A surface that mixes hydrocarbon with charge poses a double problem for a binder: covering the nonpolar side chains also takes water away from their charged neighbours. The site on this adhesin was such a surface, a stretch of helix, loop and strand where isoleucine, valine and leucine lay among aspartate, glutamate and lysine.

Adhesin target: MKTGDAESGWVHVQNRHFSGKANASQFSISEAEAKAILSSPDVSKIPINNTRSSYNKVTGQTYTLYERVITLDKNIGVDKFNGKPTNTITILTDKHGNLVTATPGRIK

Starting nanobody (VHH): QLQLVESGGGLVQAGGSMRLSCAASRNFGLSITGWHRQAPGKQRELVAKIFVGKTTYADSVKGRFTISRDNTKNTVYLQMNSLKVEDTAVYYCAADSQITGETYWGQGTQVTVSS

A model of the two together, with the target as the first chain:
Amino acid sequence: MKTGDAESGWVHVQNRHFSGKANASQFSISEAEAKAILSSPDVSKIPINNTRSSYNKVTGQTYTLYERVITLDKNIGVDKFNGKPTNTITILTDKHGNLVTATPGRIK
Amino acid sequence: QLQLVESGGGLVQAGGSMRLSCAASRNFGLSITGWHRQAPGKQRELVAKIFVGKTTYADSVKGRFTISRDNTKNTVYLQMNSLKVEDTAVYYCAADSQITGETYWGQGTQVTVSS
Repeated sequence: MKTGDAESGWVHVQNRHFSGKANASQFSISEAEAKAILSSPDVSKIPINNTRSSYNKVTGQTYTLYERVITLDKNIGVDKFNGKPTNTITILTDKHGNLVTATPGRIK
Repeated sequence: QLQLVESGGGLVQAGGSMRLSCAASRNFGLSITGWHRQAPGKQRELVAKIFVGKTTYADSVKGRFTISRDNTKNTVYLQMNSLKVEDTAVYYCAADSQITGETYWGQGTQVTVSS
């Protein structure tokens, strides 16, 4: 497992979901809190909700993303689709469990 | 698994203050964490719990106790002010997994409040 892959997933979350822009769902908790949640070893214990196929233009290869959905004891962001608070996080990982991205709410 | 170790307990005069700490062997991430206490001859009761700034306190400690959580240190704190003899108990740290429903407990730390 390469250390850079997990950090690149976090950087993607940071850039897209802590941007303050309404084009993506935004976390309403601190970056430190979100990072602690997403890096928890218990994430792998969440049942896989769905799989998604994705394409890497640089390598020319199709790869699988593993979707996990969890509802937490607190609203953690704002859903871009309805503008309302959500306590749901959708987490995408690669086959090795490295974070690829995570968003408040569901992925449609 | 998750191991929890409490510290900071001891003897304090009524009206005094004390801070308890609970250090975890790994990040709490997805767990709701908190403190329970058990006085002699009584059942263990919730004192306070916290998840991402959302706090819950037992009525008997509201306004006197403050729970906080530092994820960078994997540590939960209980600041106890205006202590009363009735606060005398063994205090236990707990972490409740939101994924499995499993609760992890520390071994406890004694708090004794003298008049």

Residues are numbered sequentially along each chain, without an antibody numbering scheme. Every structure and outcome here reflects a computational model's judgment of the interface, and none was measured at the bench. Each step made one or more swaps in the incumbent, the best design up to that point, and was compared with it.

The first step was S97D/Q98M in the binder's CDR3. S97 had only grazed target D42, while Q98 had rested against target L72 and hydrogen-bonded to the backbone of D73. The variant ranked far lower and could not be placed reliably on the target. Methionine cannot reproduce the amide's hydrogen bond, and an aspartate near D42 may have been repelled, but the two effects could not be separated.

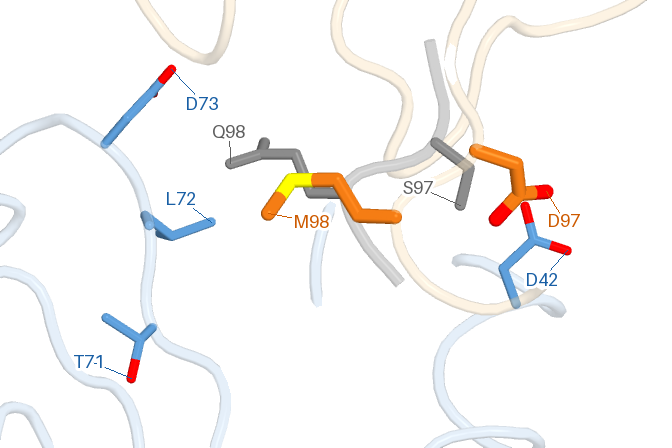
Binder swaps S97D/Q98M, with old side chains in gray, new ones in orange, and target D42, T71, L72 and D73 in blue. The close-ups each come from a single predicted structure, whose polar contacts are dashed; the description keeps to bonds found in a majority of the models.

F51G/Q98S changed the same glutamine together with a CDR2 phenylalanine that had lain against target L72 and K74. Predicted binding was much weaker, and no dependable arrangement of the complex emerged. Both swaps removed bulk from around target L72, which plausibly left that leucine poorly covered.

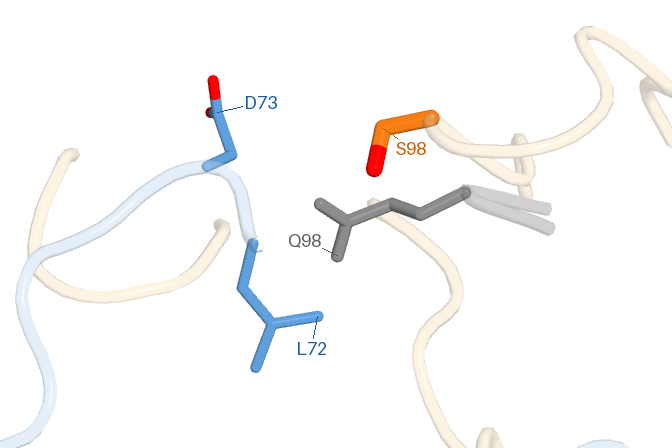
The Q98S swap beside target L72 and D73.

Q98N/I99N paired a change at the glutamine with one at its neighbour I99, which had nestled among target K45, I46 and I70. The pair was predicted to destabilize the complex severely, and the new contacts remained uncertain. Asparagine keeps an amide but is one methylene shorter than glutamine, so it may have fallen short of the D73 backbone. At position 99 it offered a polar group to a largely nonpolar patch.

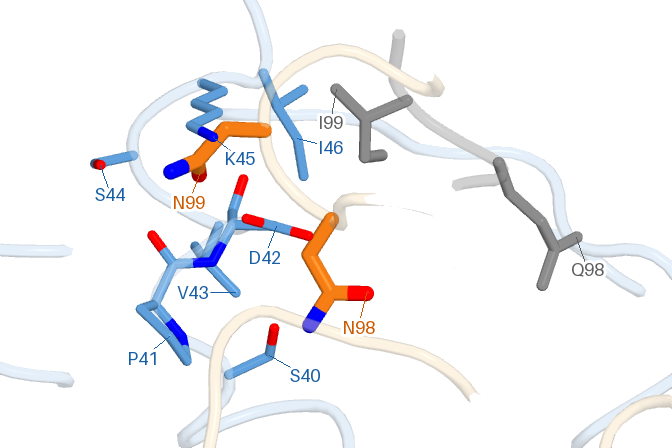
Q98N/I99N alongside the target segment from S40 to I46.

The next step, F51R/K54Y, lay wholly in CDR2. F51 had covered target L72 and K74, and K54 had leaned on K74 while engaging target D73 through a salt bridge and a hydrogen bond to its backbone. Predicted binding was greatly reduced, with no trustworthy geometry to inspect. An arginine beside target K74 could have been repelled, or the rigid tyrosine could have fitted badly.

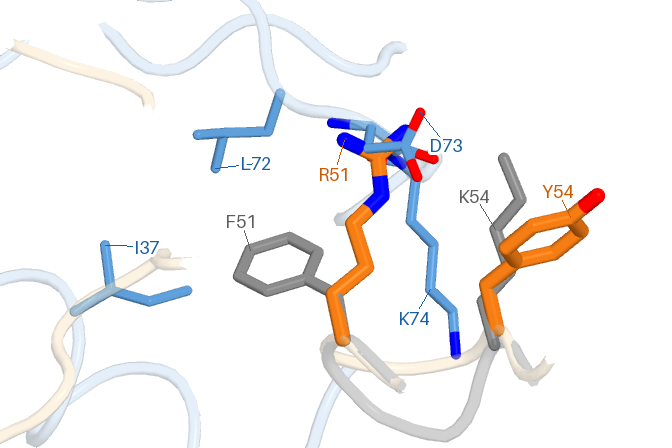
F51R/K54Y with target I37, L72, D73 and K74.

V52Q altered a single CDR2 residue. The valine had fitted against target I29, E33 and K74, with a backbone hydrogen bond to K74. This variant ranked far below the incumbent, and its position on the target was unresolved. Since glutamine has the same backbone groups, the likely cause was the side chain, now long and polar in a space that had held a compact hydrocarbon.

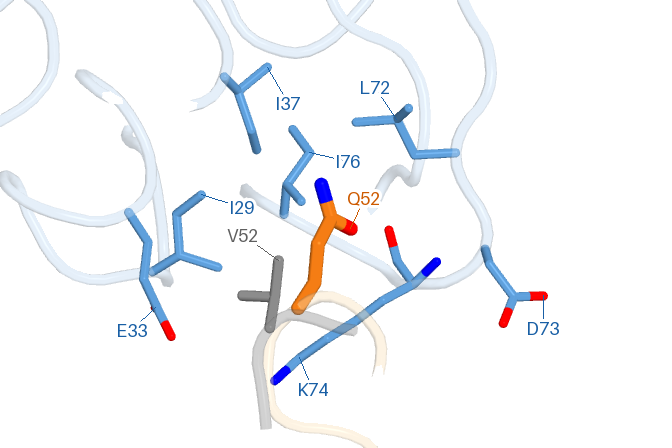
V52Q among target I29, E33, I37, L72, K74 and their neighbours.

In CDR1, G29Q/L30T replaced a glycine that had skimmed target A36, I37 and S40 and a leucine seated against I37, S40, D42 and V43. Predicted binding was again much weaker, and the model settled on no convincing complex. Threonine lacks leucine's reach and much of its nonpolar surface, and glutamine may have crowded the target helix. Either could account for the loss.

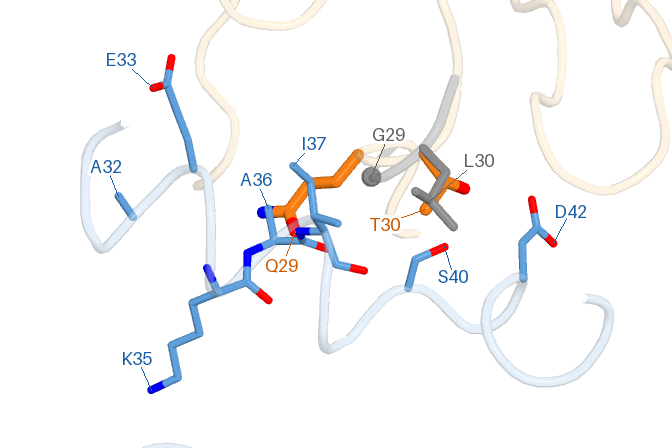
G29Q/L30T near target E33, A36, I37, S40 and D42.

T100N exchanged one small polar residue for another in CDR3, where the threonine had made only glancing contact with target K45. The swap was predicted to destabilize the complex greatly, leaving no reliable placement. So light a contact did not explain the result, although the branched threonine might have helped to shape the loop.

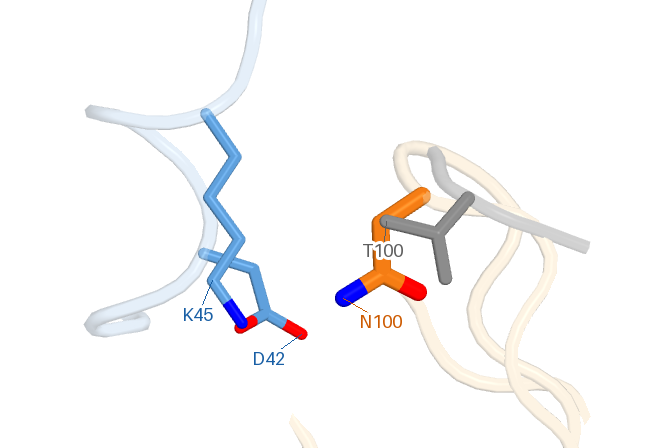
T100N with target D42 and K45.

R26N removed a CDR1 charge that had mixed surroundings, a salt bridge to target D42 and the like charge of target K45 nearby. Predicted binding was essentially unchanged, and the starting design remained the incumbent. N26 lay against target P41, while binder L30 gained contact with target L72 and binder S97 formed a hydrogen bond to D42. These gains, with relief from repulsion, may have offset the lost ion pair.

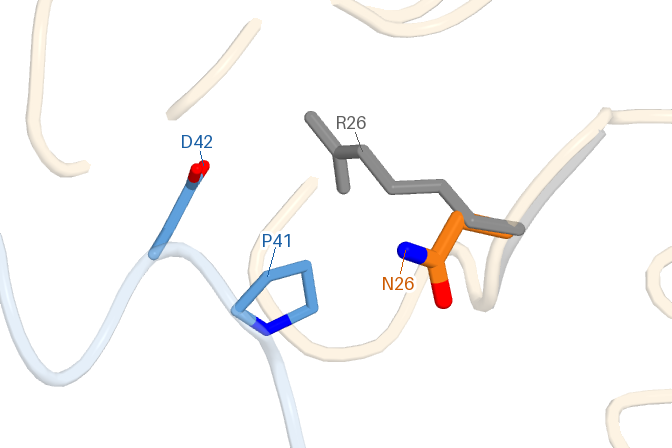
R26N beside target P41 and D42.

K54D reversed the charge of the CDR2 lysine that had bonded to target D73 and lain alongside target K74. Predicted binding was improved, and this variant became the incumbent. D54 gave up the bonds to D73 but stayed against K74, now forming a salt bridge with it. The original lysine had probably paid for its attraction to D73 by sitting next to another positive charge, a reminder that an ion pair has to be judged together with its neighbours.

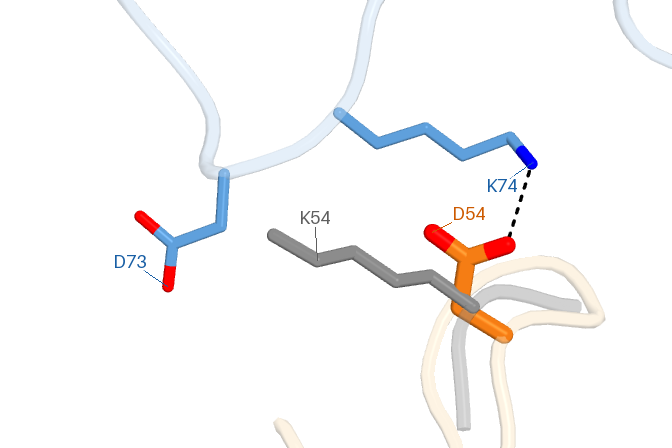
K54D beside target D73 and K74.

With D54 in place, G53I put a branched side chain on the adjacent CDR2 glycine, which had scarcely reached target E33. The variant ranked far lower, and its contacts could not be assigned with confidence. The old contact offered little explanation. Glycine permits backbone angles that are costly for isoleucine, so the turn carrying binder F51 and V52 may have been distorted.

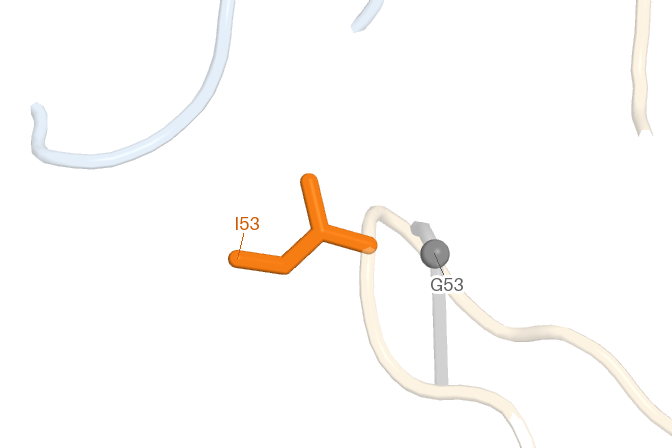
The G53I swap, with no target residue close enough to be drawn.

V52F enlarged the binder valine that sat against target I29, E33 and K74, while keeping it nonpolar. Predicted binding was sharply reduced, and no credible bound arrangement was found. Taken with V52Q, this suggested that hydrophobicity alone was insufficient here. A larger side chain fared badly whether polar or aromatic, as expected of a snug space.

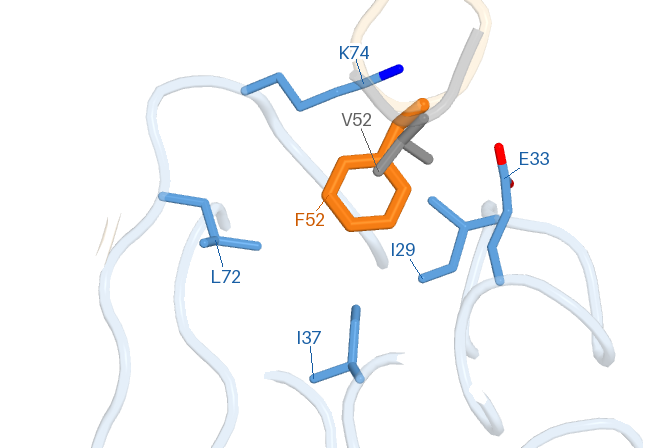
V52F with target I29, E33, I37, L72 and K74.

N27Y replaced a CDR1 asparagine that, in the incumbent, had hydrogen-bonded to target S39 and the backbone of A36 while touching S40 and P41. Predicted binding was weaker. The tyrosine lay against A36 and S39 without either hydrogen bond, and binder R26 lost both its salt bridge to target D42 and its proximity to K45. Contact by the ring apparently did not repay the loss of well-directed polar bonds.

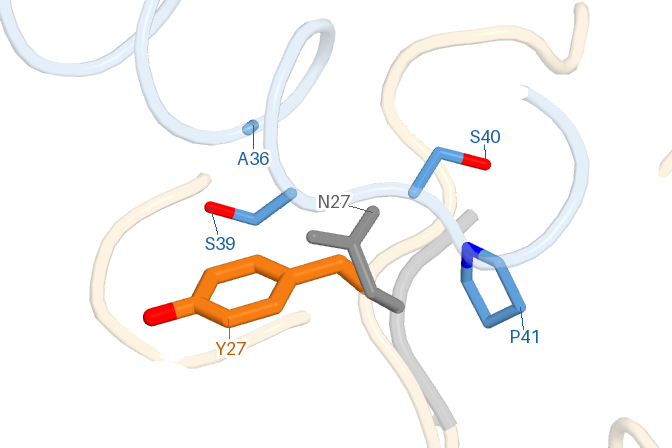
N27Y near target A36, S39, S40 and P41.

F51Y/Q98Y introduced tyrosine into both CDR2 and CDR3. Each old residue had touched target L72, and Q98 had also contacted D73 and bonded to its backbone. The variant ranked far lower, with no secure position on the target. The added hydroxyl at 51 may have lacked a partner, or the ring at 98 may have been too bulky to stand in for the amide. Neither swap was tested alone.

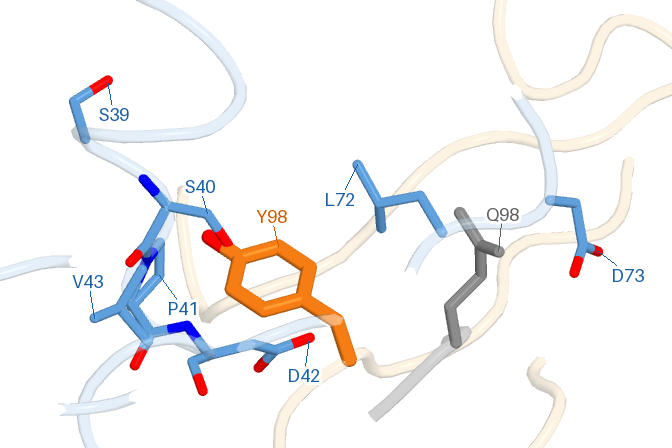
Q98Y with target S39 to V43, L72 and D73.

G29Y/I32D changed two lightly engaged CDR1 residues. G29 had brushed target A36, I37 and S40, and I32 by now only grazed target D73. Together the swaps were predicted to destabilize the complex markedly. Y29 hydrogen-bonded to target E33 and pressed against E33, A36 and I37, whereas D32 found no lasting partner. Meanwhile binder L30 lost contact with target D42 and V43, and binder V52 with target I29. The ring may have propped the surfaces apart, and the new carboxylate may have been repelled by D73.

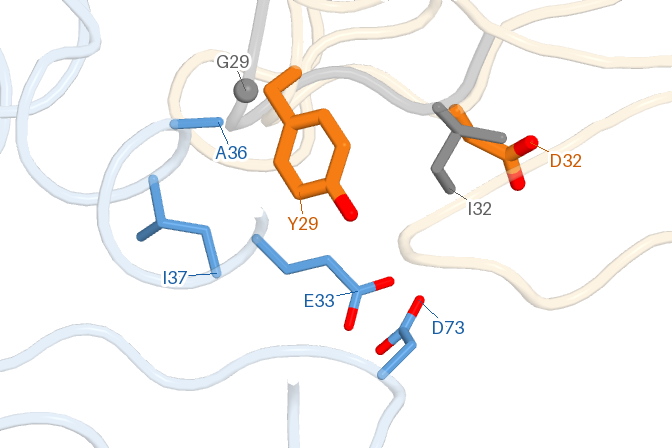
G29Y/I32D with target E33, A36, I37 and D73.

D96R/G101R placed arginines at two CDR3 positions that had made no consistent contact with the target. The variant ranked higher and became the incumbent, carrying both swaps forward with K54D. R96 still had no steady partner, and R101 just reached target D73. A more positive loop may have complemented the acidic D42 and D73 at a distance, but the sparse contacts did not establish this or show which swap mattered.

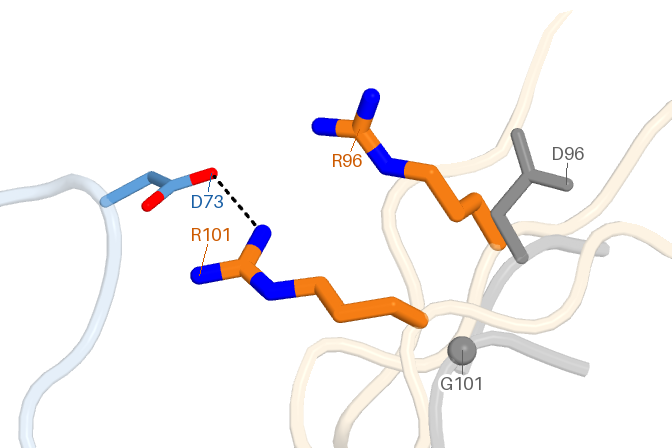
D96R/G101R with target D73.

I32T made the CDR1 isoleucine at the edge of target D73 smaller and more polar. Predicted binding was stronger, and the swap was kept. T32 itself still only grazed D73, but binder Q98 gained a further hydrogen bond to that aspartate. Elsewhere, binder R26 lost a contact with target P41, D54 its salt bridge with target K74, and S97 a hydrogen bond with target D42. A small, neutral hydroxyl side chain may have let the polar groups around D73 settle more favorably. The result also hinted that the value of K54D lay partly in removing the lysine, rather than solely in making an ion pair.

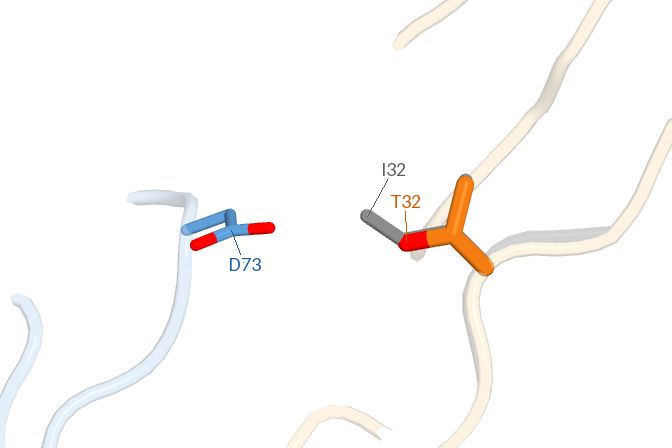
I32T beside target D73.

The best design overall thus carried I32T/K54D/D96R/G101R. It ranked far higher than the start, and its interface was modelled with confidence, including a salt bridge from binder R101 to target D73.

Final nanobody: QLQLVESGGGLVQAGGSMRLSCAASRNFGLSTTGWHRQAPGKQRELVAKIFVGDTTYADSVKGRFTISRDNTKNTVYLQMNSLKVEDTAVYYCAARSQITRETYWGQGTQVTVSS

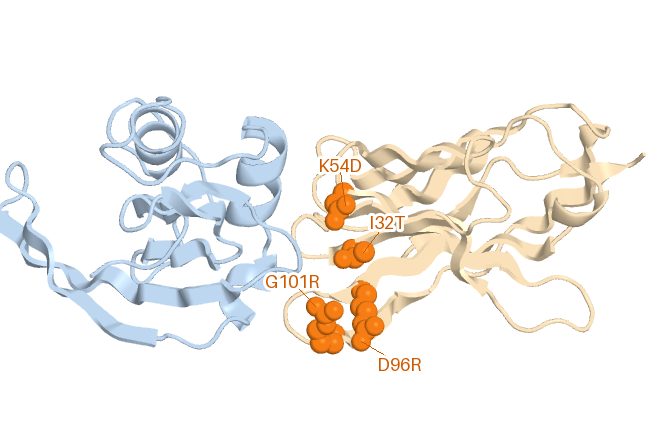
The whole final complex, with the target in pale blue, the binder in pale orange and the side chains that differ from the start as orange spheres.

For this target, the predictions favored closely fitted nonpolar contacts from all three binder loops: L30 against target I37 and V43, F51 against L72 and K74, a compact V52 against I29 and E33, and I99 against I46 and I70. Of these, only V52 was varied alone, so the case for the others rested on their contacts and on paired swaps. Amides supplied the directed bonds, from binder N27 to target A36 and S39, from Q98 to target D73, and from the unvaried framework residue N71 to target E33.

Around that core, the predictions favored aspartate over lysine at binder position 54 beside target K74, a small neutral polar residue at 32, and a more positive CDR3 near target D73, while position 26 accepted arginine or asparagine. They disfavored larger side chains at 52, tyrosine at 27, isoleucine in place of G53 and asparagine in place of T100. They also disfavored every paired change that added bulk at G29 or replaced binder L30, F51, Q98 or I99.